# Interface edits in an antibody Fv against a Mycolicibacterium SRPBCC family protein

The starting design was an antibody Fv modeled against strands and neighboring loops of an SRPBCC family protein from Mycolicibacterium. All structures and outcomes were computed rather than measured, so each binding effect is a prediction.

Target: MAHVEATALVDRNIDELWREIGPFHAVAEWHPMLARVEGSGDEIGALRAAETRDNQHQVERLIALNPEDHRYRYEIMSTDMPVDHYVGDFSARPEDGQHSTVIWSADFEVTAGDETEVASMVRRFLASGVENLARRYA

Starting design: VH: QVQLVQSGAEVKKPGASVKVSCKAFGYTFTSHEIHWVRQAPGQGLEWVGWINPDSGDTNYAQKFQGRVTMTRDTSISTAYMELSRLRSDDTAVYYCARENHLHVALDIWGQGTMVTVSS VL: DIQMTQSPSSVSASVGDRVTIACRASESLLRVLNWYQQRPGKAPQLLIYAASKLHSGVPSRFSGSGSGTDFTLTINSLQPEDFATYYCQQDLHKPATFGGGTKLEIK

Modelled complex:
Amino acid sequence: MAHVEATALVDRNIDELWREIGPFHAVAEWHPMLARVEGSGDEIGALRAAETRDNQHQVERLIALNPEDHRYRYEIMSTDMPVDHYVGDFSARPEDGQHSTVIWSADFEVTAGDETEVASMVRRFLASGVENLARRYA
Amino acid sequence: QVQLVQSGAEVKKPGASVKVSCKAFGYTFTSHEIHWVRQAPGQGLEWVGWINPDSGDTNYAQKFQGRVTMTRDTSISTAYMELSRLRSDDTAVYYCARENHLHVALDIWGQGTMVTVSS
Amino acid sequence: DIQMTQSPSSVSASVGDRVTIACRASESLLRVLNWYQQRPGKAPQLLIYAASKLHSGVPSRFSGSGSGTDFTLTINSLQPEDFATYYCQQDLHKPATFGGGTKLEIK
């Protein structure tokens, strides 16, 4: 079982920030490595299918939604990555009235290849997203 | 052996209702959505709706909205579809099917229940 | 709702032939597209999921391809048991929808 996490400080009030990034399919709007995201719905069971700019594919299912805590969790249904039992956790917390910290983590089993290399690849994907959010709201 | 077993064939008059059951075996019933799909004689597959067995949430195809009700009883791992105000063009085989949690696909299908609506 | 258009609606072929069946979606599915086989008098069975991945126990003569809105199912070297009706289906966007089917008949 591997665990990775990425965080970033974002110059945005928590309520305004979560309105923009908290919807499950909003990841298409802010993640620089995603070329396309398709799917519909924003309740538990909703799916998002993603294609990266380097032609990686995955489908994810929303499994927990806590909007008052600015958090959702999802699982991977299908992926091109050599991982299994992948659970992602996306959240934000207020630091003050004009700043928030975005936290994106994942837990998974590596099924093939070097565990350290796969975990670094996953962490870089998460980090690319949250770091872009920091730039976007700067 | 994962399987879905449906109730037997039904013959109904126009205006009546029918309730078809679908009992799940061999897996955790509440972990997978159940879809209902019908097929009129000589025709293709038509989606009726689905139910989340855990929450009880449902979604119905627009043409059945107001006439279909999907329920479940988690204590006996059984899903139900009830169709009211039957018409002759509701004559079809009605299938239940499990959505595979990992593949986003209907991987296990019941044997089908023939519902005949005759005037 | 997502419209799924299959073509052809029927095809006649002989044992040993190669057959290709098309499915077009009204909106992008990326690769989230399924194929089902239905033999006469039987329930449908899952054949391919995620556009190209074979369900457990499906012979390798079946293959799927495509992404976005255009998908194909190919059967290489048809066998007698392959004469059936084939349906594409999406479940990425609620509600789930099926194509109209393609009936594969013996010539």
């Amino acid at each position: 079982m591997a665990h990775v996490e990425a965080t970033a400080l974002v110059d945005r009030n928590i309520d305004e920030l979560w309105r923009e990034i908290g919807p499950f399919h909003a990841v298409a709007e802010w993640h620089p490595m995603l070329a396309r995201v398709e799917g519909s719905g924003d309740e538990i069971g909703a799916l998002r299918a993603a294609e990266t700019r380097d032609n990686q594919h995955q489908v994810e299912r929303l499994i927990a939604l806590n909007p008052e805590d600015h958090r959702y969790r999802y699982e991977i249904m299908s992926t091109d990555m050599p991982v299994d039992h992948y659970v992602g956790d996306f959240s934000a917390r207020p630091e003050d009235g004009q700043h928030s910290t975005v936290i994106w983590s994942a837990d998974f089993e590596v099924t093939a290849g070097d565990e350290t290399e796969v975990a670094s690849m996953v962490r870089r994907f998460l980090a690319s997203g949250v770091e872009n959010l920091a730039r976007r709201y700067a | 052996q994962v399987q879905l077993v449906q109730s037997g064939a039904e013959v109904k008059k126009p205006g009546a209702s029918v309730k078809v059951s679908c009992k799940a075996f061999g897996y955790t019933f509440t972990s997978h959505e159940i879809h209902w799909v019908r097929q009129a004689p000589g025709q293709g597959l038509e989606w009726v709706g689905w139910i989340n067995p855990d929450s009880g949430d449902t979604n119905y195809a627009q043409k059945f909205q107001g006439r279909v009700t999907m329920t479940r009883d988690t204590s006996i791992s059984t899903a139900y579809m009830e169709l009211s105000r039957l018409r002759s063009d509701d004559t079809a085989v009605y299938y239940c099917a499990r959505e595979n949690h990992l593949h986003v696909a209907l991987d296990i299908w019941g044997q089908g229940t023939m519902v005949t609506v005759s005037s | 709702d997502i419209q799924m258009t299959q073509s052809p609606s029927s095809v006649s072929a002989s044992v040993g032939d190669r057959v290709t069946i098309a499915c077009r979606a009204s909106e992008s599915l990326l690769r989230v597209l399924n194929w089902y086989q239905q033999r006469p008098g039987k329930a449908p069975q899952l054949l391919i999921y995620a556009a190209s991945k074979l369900h457990s126990g499906v012979p390798s003569r079946f293959s799927g391809s495509g992404s976005g809105t255009d998908f194909t199912l190919t059967i290489n070297s048809l066998q007698p048991e392959d004469f059936a009706t084939y349906y594409c289906q999406q479940d990425l966007h609620k509600p789930a929808t099926f194509g109209g089917g393609t009936k594969l008949e013996i010539k």

Residues are numbered sequentially along each chain, without an antibody numbering scheme. In CDR-L1, light-chain Ser28 and Leu30 lay against target Glu38, while light-chain Arg31 reached target His57 and Asp80. In CDR-L3, light-chain Leu92 and His93 met around target Gly39. In CDR-H3, heavy-chain Glu99 formed a salt bridge with target Arg61, and heavy-chain Val104 rested against target Leu47 and Met77.

## Light-chain L30R

After light-chain L30R, the binder was predicted to hold the target far more loosely than the starting design did. Light-chain Leu30 had nestled against target Arg36, Glu38, Ala49, Ala50 and Glu51, whereas the arginine design could not be placed reliably. A compact nonpolar side chain probably suited the two alanines and the aliphatic stems of their charged neighbors better than a long, charged one. Leucine was retained.

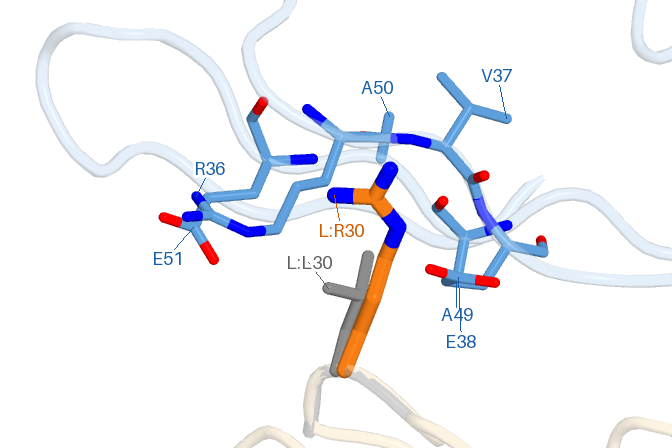
Light-chain L30R is overlaid on the earlier pose, with the old side chain gray, the new one orange, and target Arg36, Val37, Glu38, Ala49, Ala50 and Glu51 blue. Dashes in these pictures mark polar contacts in a single prediction; the description keeps to bonds found in a majority of the models.

## Light-chain L30W + L92N

With light-chain L30W + L92N, the modeled complex seemed much more loosely bound than the starting one. Both leucines had contacted target Glu38 and Ala49, with light-chain Leu92 also covering target Gly39, and no dependable arrangement emerged after their replacement. Tryptophan may have been too bulky, or asparagine too polar, but the effects could not be separated. Neither edit was kept.

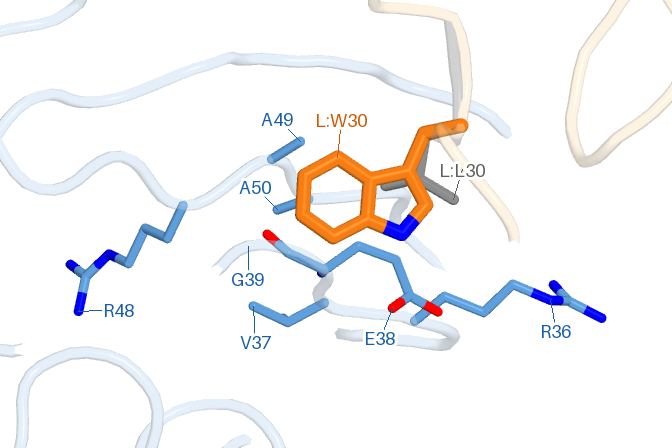
Light-chain L30W is overlaid on the earlier pose beside target Arg36, Val37, Glu38, Gly39, Arg48, Ala49 and Ala50.

## Light-chain R31L

If tested, light-chain R31L was expected to come out about level with the starting design. Leucine still lay against target His57 but lacked the arginine's hydrogen bond to it and its salt bridge with target Asp80. Elsewhere, heavy-chain Glu33 gained a salt bridge with target Arg61. The lost polar contacts may have been worth little, or been offset by this gain. The edit was not carried forward.

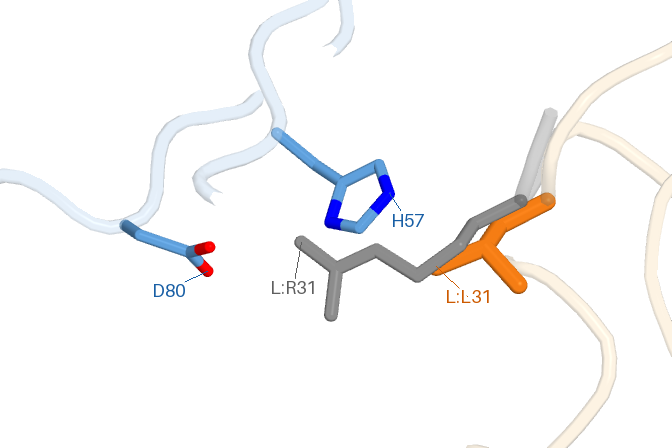
Light-chain R31L is shown with target His57 and Asp80.

## Light-chain D91I

Light-chain D91I, when placed in the starting design, shifted predicted binding favorably. Aspartate and isoleucine alike only grazed target Leu47 from this CDR-L3 position, so direct contacts did not explain the result. Farther away, heavy-chain Glu33 gained a salt bridge with target Arg61 and heavy-chain His101 settled against target Glu75, while heavy-chain Val104 left target Leu47. Removing a charge near a nonpolar residue may have lowered the cost of shedding water or helped the loops settle. This became the best design so far.

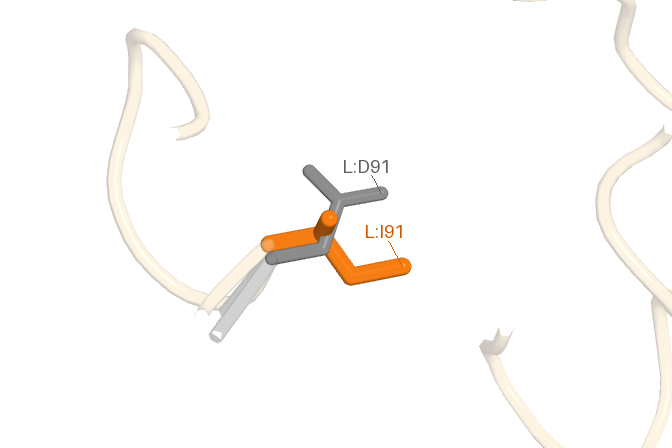
Light-chain D91I is shown with no target residue near enough to be drawn.

## Light-chain L30Y

For light-chain L30Y, the prediction was a large reduction in binding relative to the best design so far. The leucine had fitted against target Arg36, Glu38, Ala49 and Ala50, and the tyrosine design gave no trustworthy pose. Together with the arginine and tryptophan designs, this suggested a site with little room for larger side chains, whether charged or aromatic. The edit was discarded.

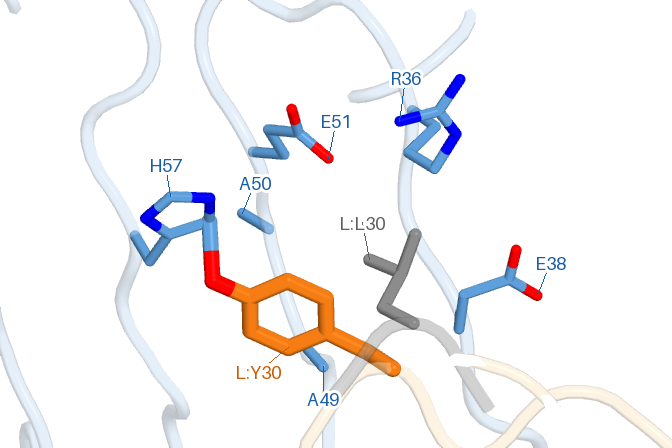
Light-chain L30Y is shown with target Arg36, Glu38, Ala49, Ala50, Glu51 and His57.

## Light-chain H93L

The sequence containing light-chain H93L was computed to bind far more loosely than the best design so far. Light-chain His93 had lain against target Gly39, but the leucine design's position on the target was uncertain. Glycine leaves the backbone accessible, and a flat, polar imidazole may have matched that loop surface better than a branched hydrocarbon. Histidine stayed.

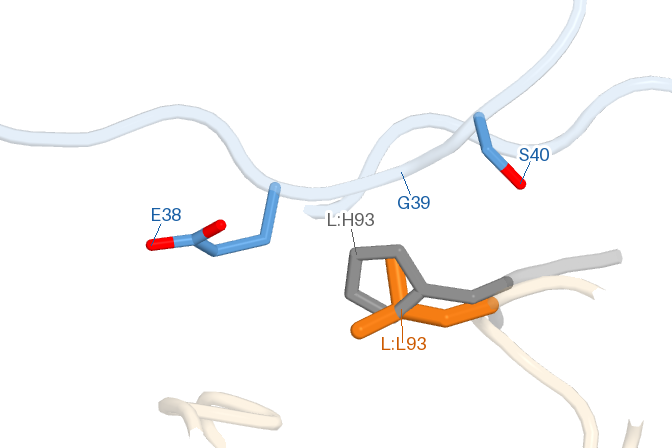
Light-chain H93L is shown with target Glu38, Gly39 and Ser40.

## Heavy-chain E33Y

After heavy-chain E33Y, the binder was predicted to grip the target far more tightly than the best design so far. This CDR-H1 residue exchanged its salt bridge with target Arg61 for packing against the same side chain. Heavy-chain Val104 gained contact with target Val59, as did light-chain Leu92 with target Arg48, while heavy-chain His101 lost a hydrogen bond to target Glu75.

An aromatic ring can offer arginine a broad surface and a cation–π interaction. Because heavy-chain Glu99 already supplied a countercharge, a ring plausibly added more than a second carboxylate did. The edit was carried forward alongside light-chain D91I.

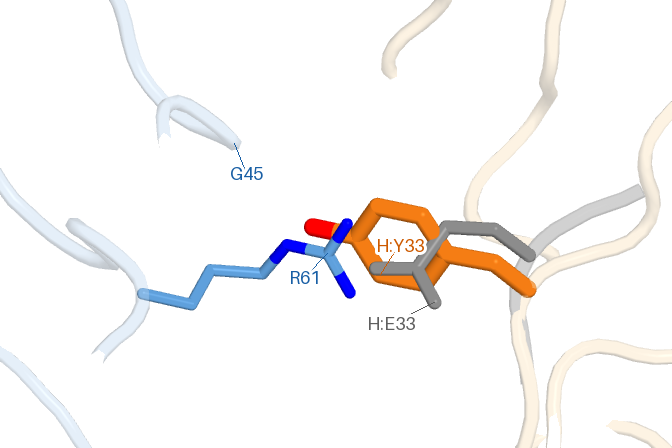
Heavy-chain E33Y is shown with target Gly45 and Arg61.

## Heavy-chain L102G + H103E

With heavy-chain L102G + H103E, the modeled complex seemed more tightly bound than that of the best design so far. In CDR-H3, heavy-chain Leu102 had brushed target Met77, Ser78 and Asp84, and glycine brushed only the first two. Heavy-chain position 103 had no persistent target contact before or after. These contacts did not account for the gain, which may have reflected loop shape or charge and could not be assigned to either edit alone. Both were kept.

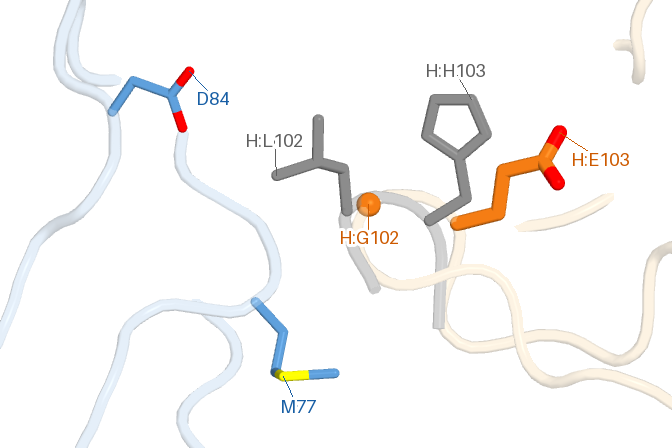
Heavy-chain L102G + H103E is shown with target Met77 and Asp84.

## Light-chain S28N

Light-chain S28N was expected, if tested, to roughly match the best design so far. Asparagine rested against target Glu38 as serine had, suggesting that either small polar residue could serve there. Serine was retained.

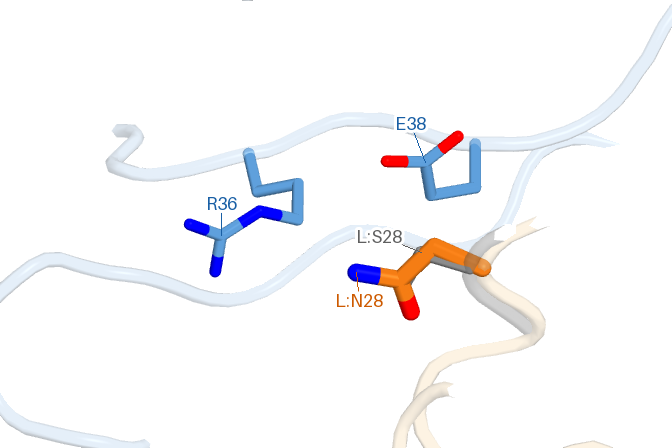
Light-chain S28N is shown with target Arg36 and Glu38.

## Light-chain R31G

Light-chain R31G, introduced into the best design so far, left predicted binding about where it was. The arginine's hydrogen bond and packing with target His57 disappeared, and glycine made no lasting contact, although light-chain Leu30 gained one with target Val37. As with leucine at light-chain position 31, the result implied that the arginine was dispensable despite its visible interactions. The edit was not adopted.

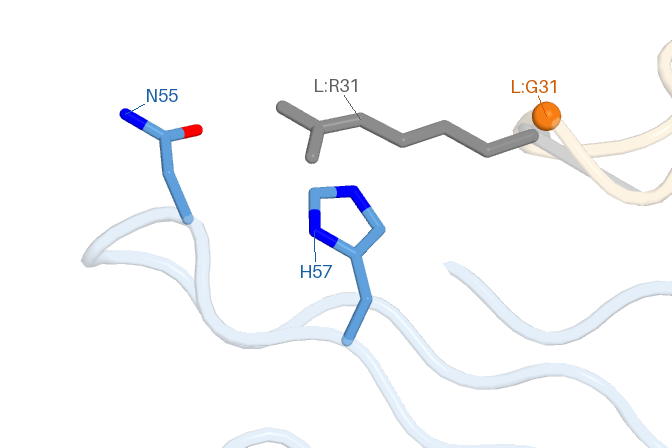
Light-chain R31G is shown with target Asn55 and His57.

## Heavy-chain Y33D + light-chain R31T

For heavy-chain Y33D + light-chain R31T, the prediction was much weaker binding than in the best design so far. Aspartate formed a salt bridge with target Arg61 in place of the tyrosine's packing against target Gly45 and Arg61, and threonine only skimmed target His57. Heavy-chain Asn59 also lost its hydrogen bond to target Glu43, and light-chain Leu92 lost contact with target Arg48.

Given the earlier tolerance at light-chain position 31, removal of the ring seemed the likelier cause, but neither edit was examined alone. Both were discarded.

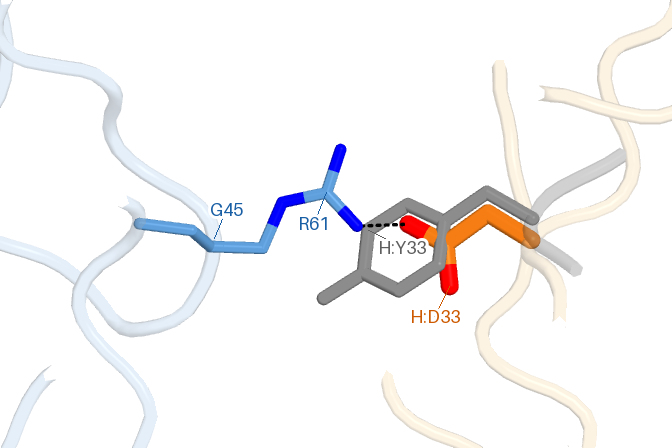
Heavy-chain Y33D is shown with target Gly45 and Arg61.

## Heavy-chain G102W

The sequence containing heavy-chain G102W was computed to bind about as tightly as the best design so far. Like glycine, tryptophan made only glancing contact with target Met77 and Ser78, and it also grazed target Asp84. New hydrogen bonds joined heavy-chain His101 to the backbone of target Ile76 and light-chain His93 to target Ser40, without a clear net benefit. Side-chain size thus seemed to matter little at this position, and glycine stayed.

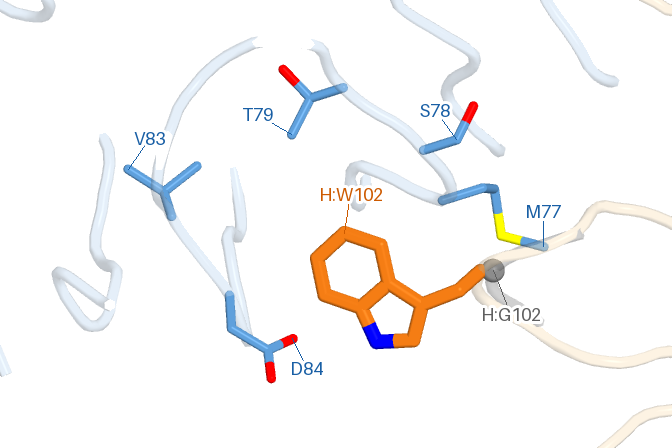
Heavy-chain G102W is shown with target Met77, Ser78, Thr79, Val83 and Asp84.

## Heavy-chain W50H

After heavy-chain W50H, the binder was predicted to hold on about as firmly as the best design so far. The CDR-H2 tryptophan had covered target Gly45, whereas the smaller histidine lightly brushed target Gly45 and Arg61. Heavy-chain Asn59 switched its hydrogen bond from target Glu43 to the backbone of target Ile44, and light-chain His93 gained one to target Ser40. These adjustments may have offset the reduced packing. Tryptophan was retained.

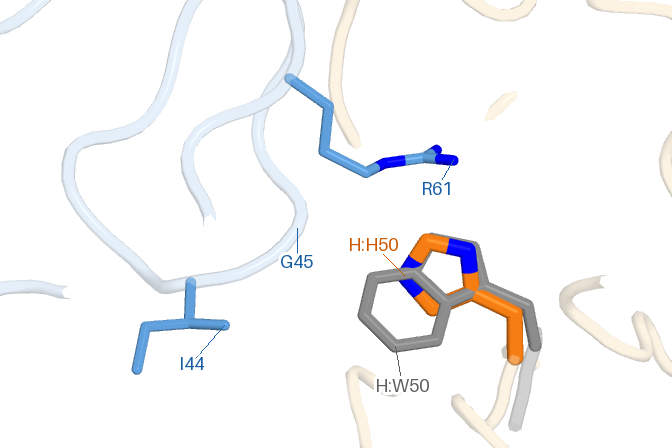
Heavy-chain W50H is shown with target Ile44, Gly45 and Arg61.

## Heavy-chain Y33F

With heavy-chain Y33F, the modeled complex seemed about as tightly bound as that of the best design so far. Phenylalanine remained against target Arg61 but gave up the contact with target Gly45. This suggested that the ring was the useful feature and the hydroxyl was optional. Tyrosine was kept.

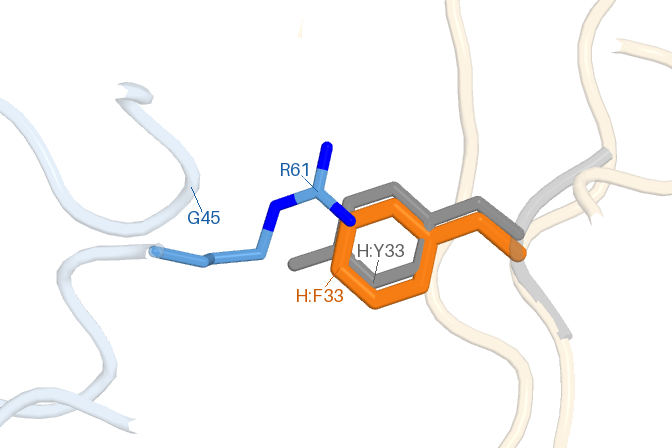
Heavy-chain Y33F is shown with target Gly45 and Arg61.

## Light-chain D91I with heavy-chain E33Y + L102G + H103E

The best design overall combined light-chain D91I with heavy-chain E33Y + L102G + H103E. Its predicted binding was far stronger than that of the starting design, and its interface was modeled with confidence.

Final design: VH: QVQLVQSGAEVKKPGASVKVSCKAFGYTFTSHYIHWVRQAPGQGLEWVGWINPDSGDTNYAQKFQGRVTMTRDTSISTAYMELSRLRSDDTAVYYCARENHGEVALDIWGQGTMVTVSS VL: DIQMTQSPSSVSASVGDRVTIACRASESLLRVLNWYQQRPGKAPQLLIYAASKLHSGVPSRFSGSGSGTDFTLTINSLQPEDFATYYCQQILHKPATFGGGTKLEIK

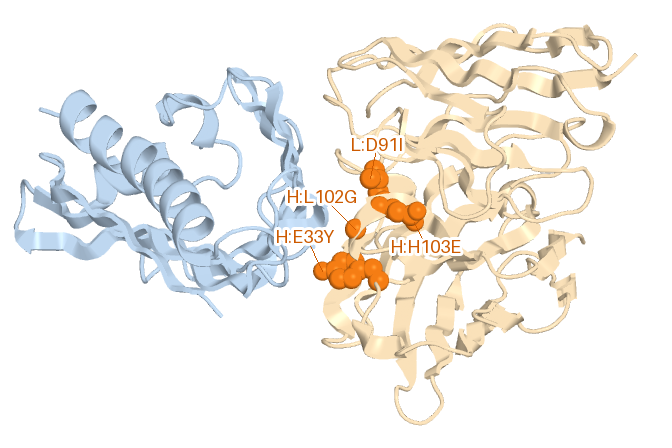
The whole final complex is shown with the target pale blue, the binder pale orange, and side chains that differ from the start as orange spheres.

## What the predictions favored

At target Arg61, the predictions favored an aromatic ring, tyrosine or phenylalanine, at heavy-chain position 33, alongside the salt bridge from heavy-chain Glu99. They favored light-chain Leu30 against the target strands bearing Glu38 and Ala49, light-chain His93 over target Gly39, and isoleucine over aspartate at light-chain position 91. Heavy-chain Gly102 and Glu103 were favored as a pair, though tryptophan served equally at 102.

Light-chain Leu92 made broad nonpolar contact but was never edited alone. Heavy-chain Asn59, Glu99, His101 and Val104 and light-chain Lys94, which bonded to target Ser40 and Glu43, also lined the interface but were never varied. Light-chain positions 28 and 31 and heavy-chain position 50 tolerated the single edits tried.

The predictions argued against larger charged or aromatic residues at light-chain position 30, leucine at light-chain position 93, and an acidic residue at heavy-chain position 33, even one that formed a salt bridge.